Biochemist: The target is a DUF3630 family protein from Burkholderiaceae.

Target sequence: MDHPLYKLLKKLDEKRLYYSLSRHRSDTILVSVTLVGMRVEVDVFDDGRMDVSCFRGDESVEGFEDLAYALIAEYGD

Starting nanobody sequence: QLQLVESGGGLVQAGGSMRLSCAASRNIRFFPVGWHRQAPGKQRELVAKIVVFYTTYADSVKGRFTISRDNTKNTVYLQMNSLKVEDTAVYYCAAYDGENEEEYWGQGTQVTVSS

Backbone model:
Amino acid sequence: MDHPLYKLLKKLDEKRLYYSLSRHRSDTILVSVTLVGMRVEVDVFDDGRMDVSCFRGDESVEGFEDLAYALIAEYGD
Amino acid sequence: QLQLVESGGGLVQAGGSMRLSCAASRNIRFFPVGWHRQAPGKQRELVAKIVVFYTTYADSVKGRFTISRDNTKNTVYLQMNSLKVEDTAVYYCAAYDGENEEEYWGQGTQVTVSS
């Protein structure tokens, strides 16, 4: 039974992207992904929802699961 | 699932302008979206692509074509200026769903540039 977190991590591994995991809320795992010239923060909730923030210089874009996978597809191997 | 419908094609004289639209049946705000074209007897080629932070263009259309996105309408546009006879082709819109690893295509719209 795959929680969406594990699908995300598997895709990050497949695309050879570097990430770290951390936790600062009981219902959330933070997946921090470093891309060239930007940072991506994916808050993965225990119910499987994702809140995604992407930072590039002064710009930021916020979205959900579709943003995370779009960035992985574009910037991964 | 996801349906893409191209519109805006037709007949135009060389030097003219035309705007193509690709309307999506649902939110594609972050999907990579590309415009492709295929002239008779030629392979389909990517013309322009829009992603979260950047756009890219084929060398043959740089400076003449512009891709843009209106997320309130779930629509991606291709503005084509300074059209040439060699731009004549069927133009296709494609969107990539990275989560499900699925690519969706429209049926295409004909652009004919007459001299």

All structures and binding effects here are computed predictions, not measurements.

Numbering each chain sequentially, the first trial puts methionine in place of the binder's Val52, a CDR2 residue resting against target Val61, Leu67 and Leu71. Is that a predicted upgrade or downgrade for binding?

Structural biologist: A predicted downgrade, so the parent sequence keeps valine. The variant cannot be placed reliably on the target. This hydrophobic patch may prefer a compact, branched side chain to a long, flexible one.

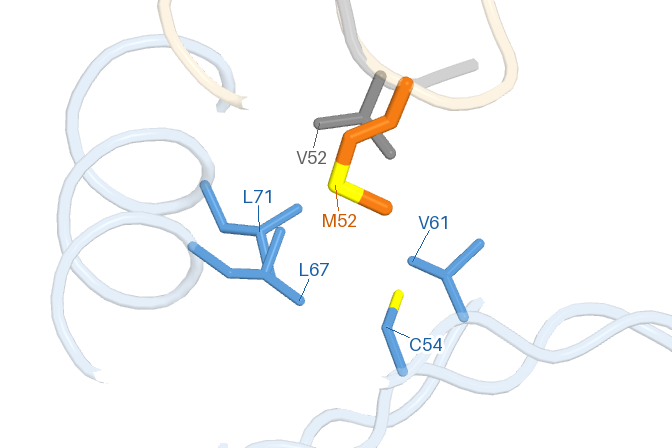
Methionine (orange) in place of Val52 (gray), with target Cys54, Val61, Leu67 and Leu71 in blue. Throughout, dashed lines are the polar contacts of just the one model drawn; a bond that most other predictions lack is treated as absent in the text.

Biochemist: Lys49 in CDR2 forms a salt bridge with target Glu74. What verdict would you give isoleucine in its place?

Structural biologist: Unfavourable; predicted binding goes down, and lysine stays. No dependable bound structure emerges, but isoleucine has no charge to pair with Glu74, which plausibly explains the loss.

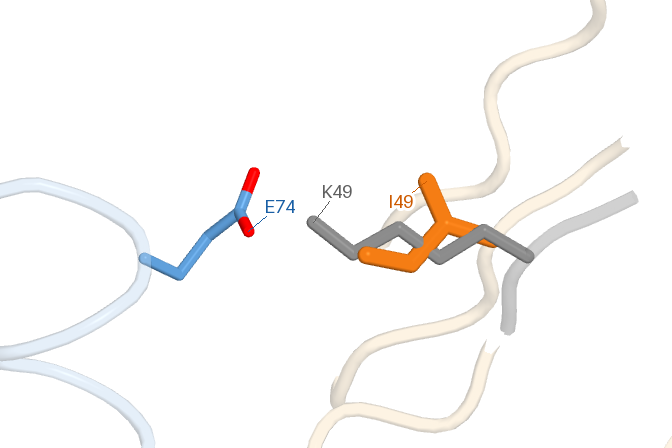
Isoleucine in place of Lys49, with target Glu74.

Biochemist: Phe53 in CDR2 lies against Met38, Cys54, Arg56 and Val61 on the target's strands. Would valine in its place be worth keeping?

Structural biologist: No, modelled binding declines, and the binder's position becomes uncertain. Valine is hydrophobic too, but probably too small to cover the surface that the ring spans.

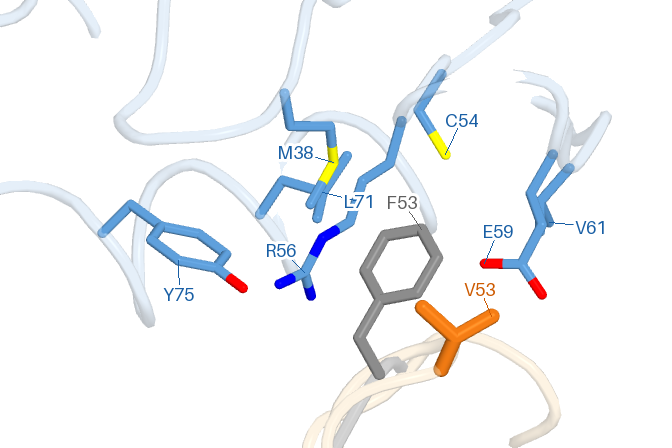
Valine in place of Phe53, with target Met38, Cys54, Arg56 and Val61.

Biochemist: Does proline in place of Phe53, facing those same strands, outperform the parent sequence?

Structural biologist: No, it is predicted to underperform, with no clear binding arrangement. Proline gives up the aromatic surface and may also distort the loop by restricting its backbone.

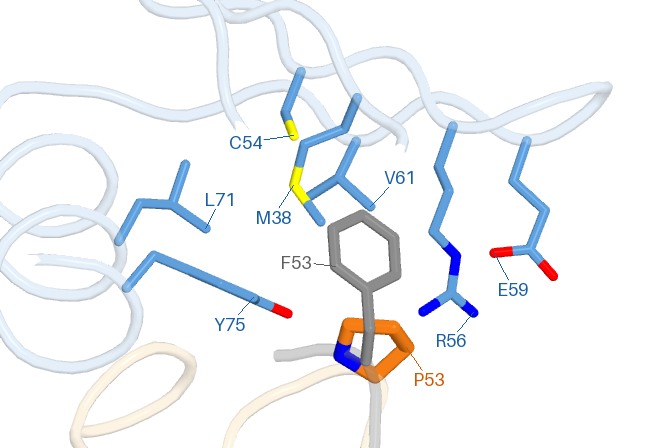
Proline in place of Phe53, overlaid on the parent's pose, with target Met38, Cys54, Arg56 and Val61.

Biochemist: Tyr54 in CDR2 leans on target Glu74 and hydrogen-bonds to it. Is arginine in its place an upgrade or a downgrade?

Structural biologist: A predicted upgrade, and Arg54 joins the parent sequence. It forms a salt bridge with Glu74. A positive guanidinium group likely suits this acidic helix residue better than a neutral hydroxyl does.

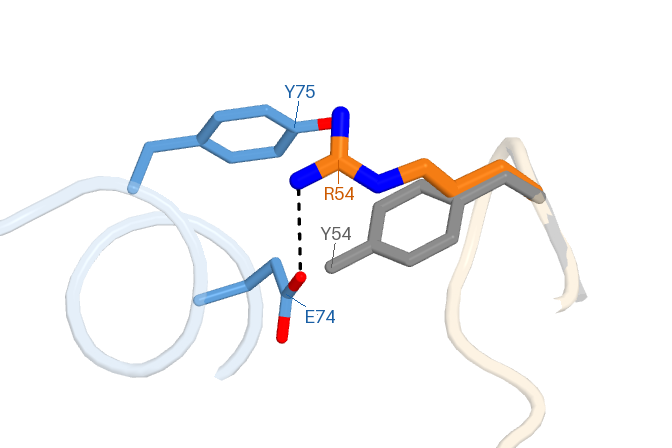
Arginine in place of Tyr54, with target Glu74 and Tyr75.

Biochemist: The binder's Phe53 now reaches target Leu71 as well as the strands. What is your verdict on glutamate in its place?

Structural biologist: Strongly unfavourable; computed binding falls steeply, so phenylalanine stays. There is no trustworthy model of the complex, but burying a carboxylate against a largely nonpolar surface is probably costly, even with target Arg56 nearby.

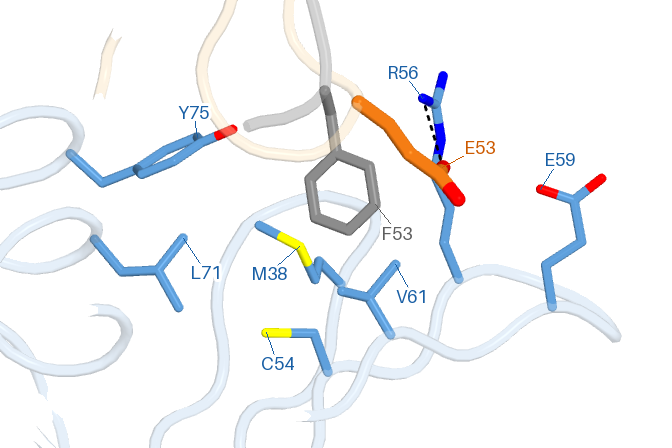
Glutamate in place of Phe53, with target Met38, Cys54, Arg56, Val61 and Leu71.

Biochemist: Pro32 in CDR1 only grazes target Ala70. Would valine in its place be worth adopting?

Structural biologist: No, predicted binding declines sharply, and the binder finds no definite position. So slight a contact doesn't explain that. Proline may instead hold CDR1 in a shape that its neighbours need.

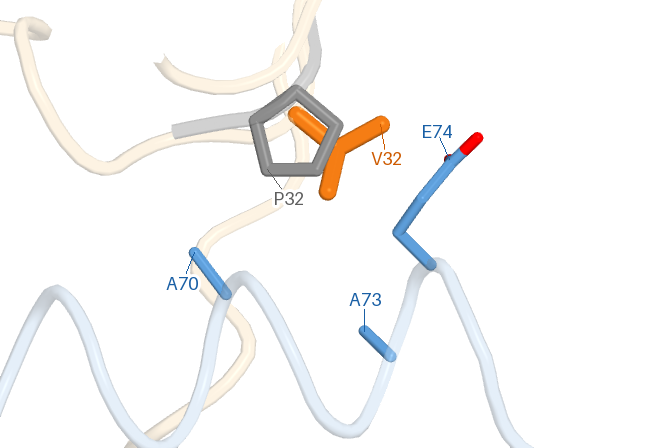
Valine in place of Pro32, with target Ala70, Ala73 and Glu74.

Biochemist: Phe30 in CDR1 nestles against target Val61, Gly63, Asp66 and Leu67. Does methionine in its place beat the parent sequence?

Structural biologist: No, it is predicted to do far worse, and its contacts are uncertain. A flat, rigid ring probably fits this meeting of strand and helix better than a flexible chain.

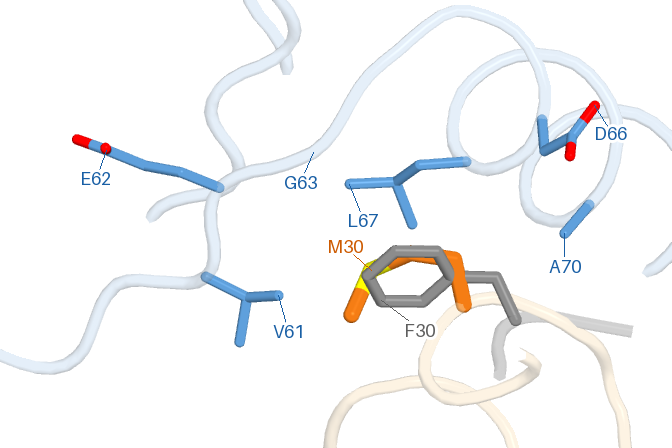
Methionine in place of Phe30, with target Val61, Gly63, Asp66 and Leu67.

Biochemist: Glu99 in CDR3 forms a salt bridge with target Lys7 and touches Tyr69, but sits near the target's similarly charged Glu65. Is isoleucine in its place a step up or down?

Structural biologist: A step up in predicted binding, and it is carried forward. Ile99 packs against target Glu65, Asp66 and Tyr69 while its backbone hydrogen-bonds to Lys7. The binder's Pro32 also settles onto target Ala70. Less repulsion and more packing apparently outweigh the lost salt bridge.

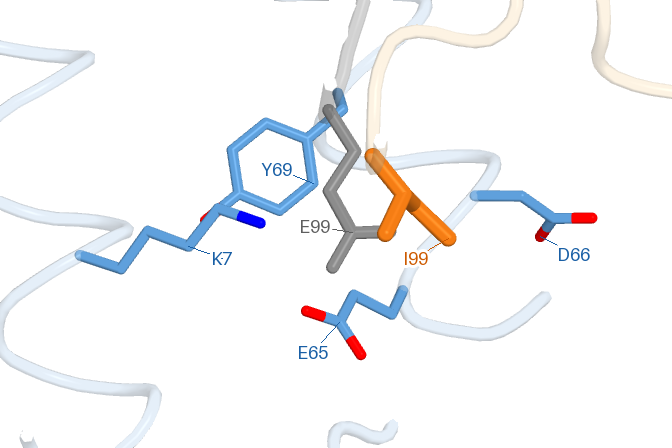
Isoleucine in place of Glu99, with target Lys7, Glu65, Asp66 and Tyr69.

Biochemist: Arg29 in CDR1 just brushes target Val61 and Glu62. How would you judge tyrosine in its place?

Structural biologist: Unfavourable; expected binding drops, and arginine stays. Tyrosine makes no lasting contact with the target. Arginine may offer a loose attraction to the acidic surface around Glu62 that a neutral ring cannot.

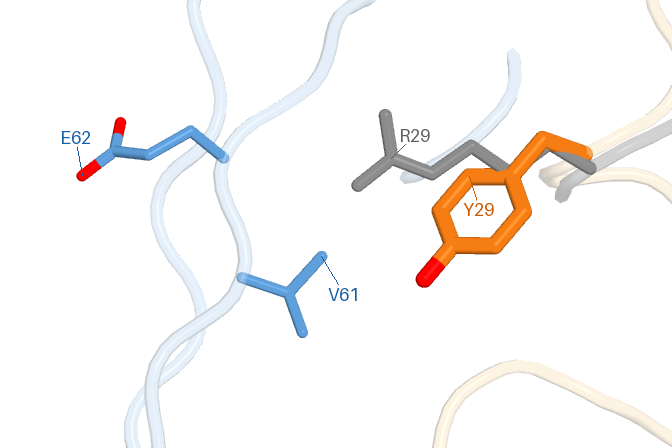
Tyrosine in place of Arg29, with target Val61 and Glu62.

Biochemist: Would isoleucine in place of the binder's Phe53, which covers target Met38, Cys54, Arg56 and Val61, be worth keeping?

Structural biologist: No, modelled binding declines greatly, with no convincing placement on the target. As with valine, hydrophobicity alone seems insufficient without the ring's reach and flat face.

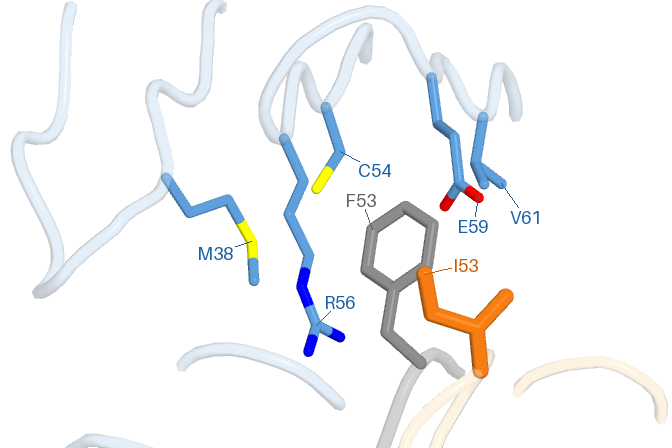
Isoleucine in place of Phe53, with target Met38, Cys54, Arg56 and Val61.

Biochemist: Glu101 in CDR3 makes a salt bridge with target Lys11 but lies close to target Glu14. Does glutamine in its place outperform the parent sequence?

Structural biologist: No, it underperforms in the prediction. Glutamine makes only a hydrogen bond to Lys11. Here the salt bridge seems worth more than relief from the neighbouring negative charge.

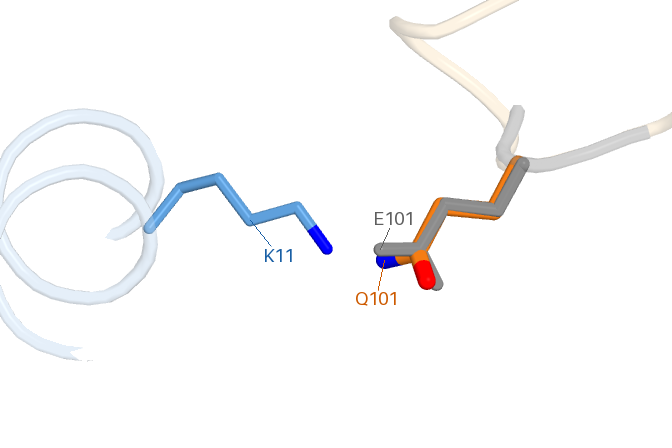
Glutamine in place of Glu101, with target Lys11.

Biochemist: Gly98 in CDR3 makes glancing contact with target Tyr69. Is alanine in its place an upgrade or a downgrade?

Structural biologist: A computed upgrade, so Ala98 enters the parent sequence. It packs against Tyr69, although the binder's Tyr96 leaves target Ala73 and its Ile99 loses the backbone hydrogen bond to target Lys7. The added methyl probably fills a small gap and may steady the loop.

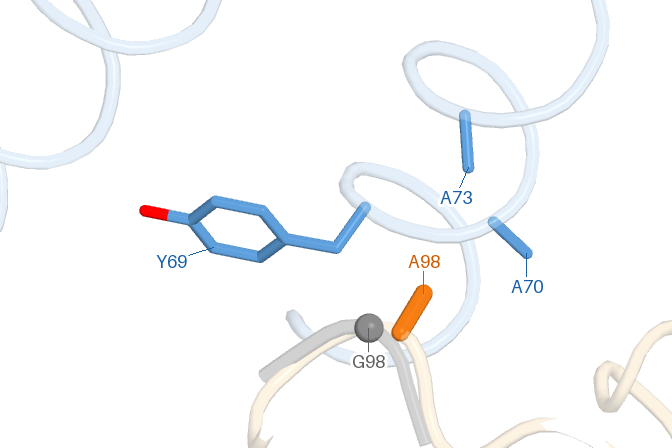
Alanine in place of Gly98, with target Tyr69, Ala70 and Ala73.

Biochemist: The binder's Phe53 now touches target Glu59 alongside its strand partners. What verdict does aspartate in its place get?

Structural biologist: Unfavourable; predicted binding goes down, and the substitution is dropped. Aspartate loses the ring's packing and sits near Glu59, which likely repels it. The binder's Val52 comes off target Leu71, and its Arg54 trades packing on target Glu74 for a hydrogen bond to Tyr75.

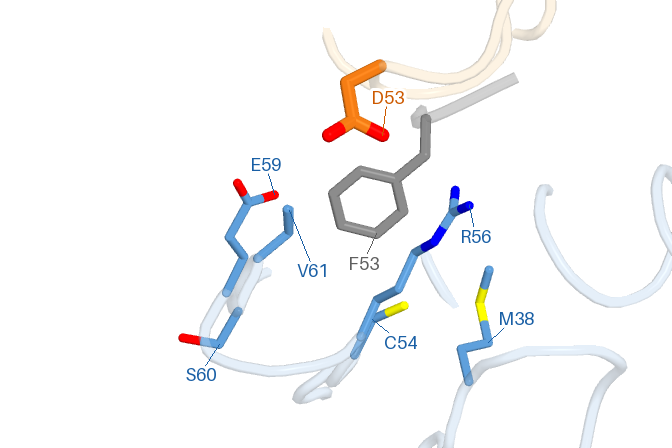
Aspartate in place of Phe53, with target Met38, Cys54, Arg56, Glu59 and Val61.

Biochemist: The binder's Ile99 rests on target Glu65, Asp66 and Tyr69. Would asparagine in its place be worth adopting?

Structural biologist: No, computed binding declines. Asparagine hydrogen-bonds to target Lys7 through both backbone and side chain and still touches Glu65 and Tyr69, but loses Asp66. Nonpolar bulk appears more useful here than polar bonding.

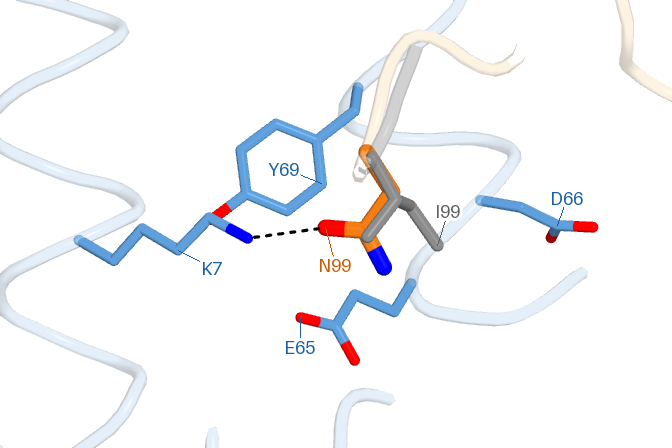
Asparagine in place of Ile99, with target Lys7, Glu65, Asp66 and Tyr69.

Biochemist: The binder's Phe30 still meets target Val61, Gly63, Asp66 and Leu67. Does arginine in its place outperform the parent sequence?

Structural biologist: No, it is predicted to underperform badly, and the bound arrangement is unresolved. Despite the acidic residues nearby, a charged side chain probably suits Val61 and Leu67 poorly.

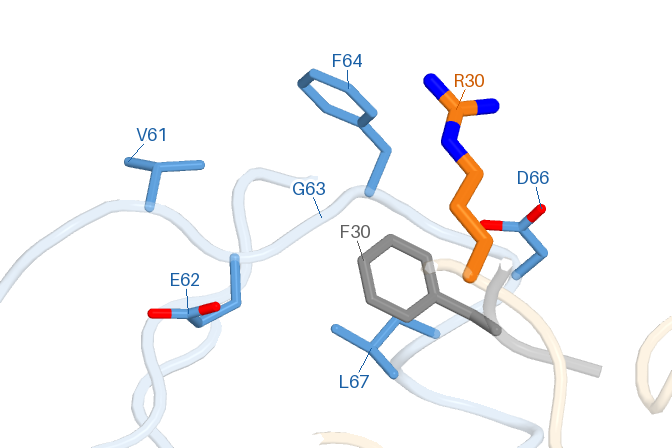
Arginine in place of Phe30, with target Val61, Glu62, Gly63, Asp66 and Leu67.

Biochemist: Take asparagine in place of the binder's Phe53, which contacts the target's strands and Glu59. Upgrade or downgrade?

Structural biologist: A large predicted downgrade, so phenylalanine stays. Asparagine holds no stable target contact, and the binder's Val52 and Arg54 change contacts as they do with aspartate. Since a neutral residue also suffers, the missing ring is probably the shared problem.

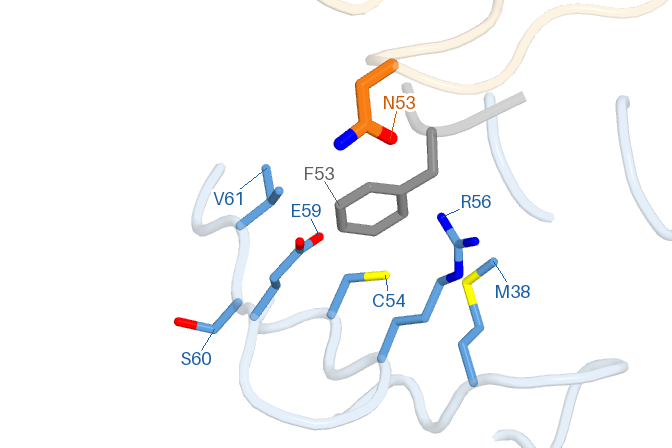
Asparagine in place of Phe53, with target Met38, Cys54, Arg56, Glu59 and Val61.

Biochemist: Methionine in place of Phe30 comes up again, now in a binder carrying Ala98 and Ile99, with the ring's contacts unchanged. Your verdict?

Structural biologist: Strongly unfavourable again; modelled binding falls far below that of the parent sequence. Methionine touches target Asp66 and Leu67 but misses Val61 and Gly63, suggesting that it cannot bridge helix and strand. A new hydrogen bond from the binder's Arg29 to the backbone of target Glu62 does not compensate.

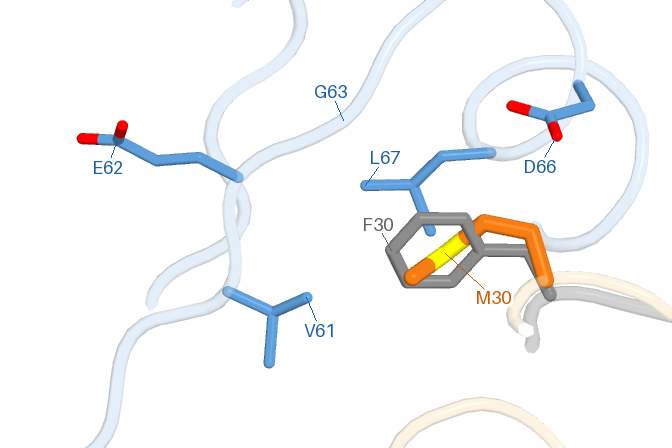
Methionine in place of Phe30, with target Val61, Glu62, Gly63, Asp66 and Leu67.

Biochemist: Val51 in CDR2 sits against target Glu74. Would glutamine in its place be worth keeping?

Structural biologist: Yes, predicted binding improves, and it is kept. Gln51 still touches Glu74, the backbones of binder Val52 and Phe53 gain hydrogen bonds to that glutamate, and Phe53 reaches target Leu71. The binder loses its Lys49 salt bridge, along with Phe30's contact with target Asp66 and Pro32's with target Ala70. The benefit may come from CDR2 reseating around Glu74.

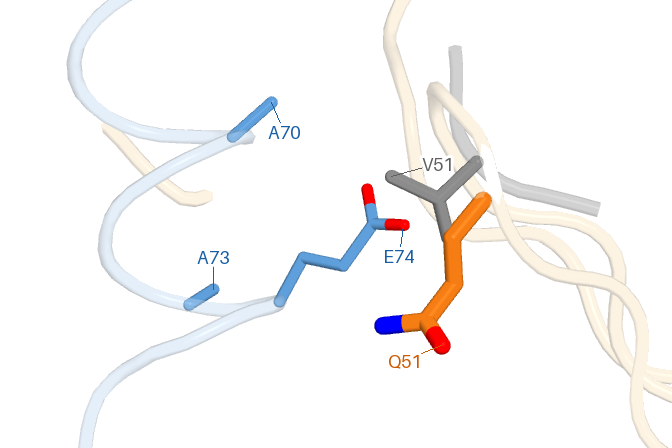
Glutamine in place of Val51, with target Ala70, Ala73 and Glu74.

Biochemist: Which design ranks highest overall?

Structural biologist: The one carrying Gln51, Arg54, Ala98 and Ile99. It is predicted to bind far better than the start, and its interface is modelled with confidence.

Its sequence is: QLQLVESGGGLVQAGGSMRLSCAASRNIRFFPVGWHRQAPGKQRELVAKIQVFRTTYADSVKGRFTISRDNTKNTVYLQMNSLKVEDTAVYYCAAYDAINEEEYWGQGTQVTVSS

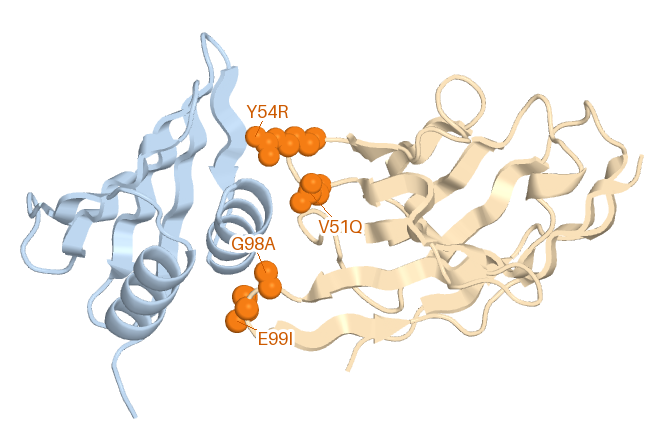
The final complex, with the target pale blue, the binder pale orange and the side chains that differ from the start as orange spheres.

Biochemist: What does this target want from a binder?

Structural biologist: The predictions favour a hydrophobic centre, with the binder's Phe30 on target Val61 and Leu67, its compact Val52 on Leu67 and Leu71, and its Phe53 stretching from the strands to Leu71 and Tyr75. Beside that, they favour polar Gln51 and positive Arg54 around target Glu74, which also takes hydrogen bonds from the CDR2 backbone. In CDR3, they favour small Ala98 and bulkier, nonpolar Ile99 against target Tyr69, and acidic Glu101 paired with target Lys11.

They argue against aliphatic, polar or charged replacements for either phenylalanine, though other aromatics are untested. They also discourage methionine at binder position 52, an acid at 99 and neutralising Glu101. The binder's Arg29, Pro32 and Lys49 seem best retained too: none is a main contact in the final model, yet the one substitution tried at each lowers predicted binding.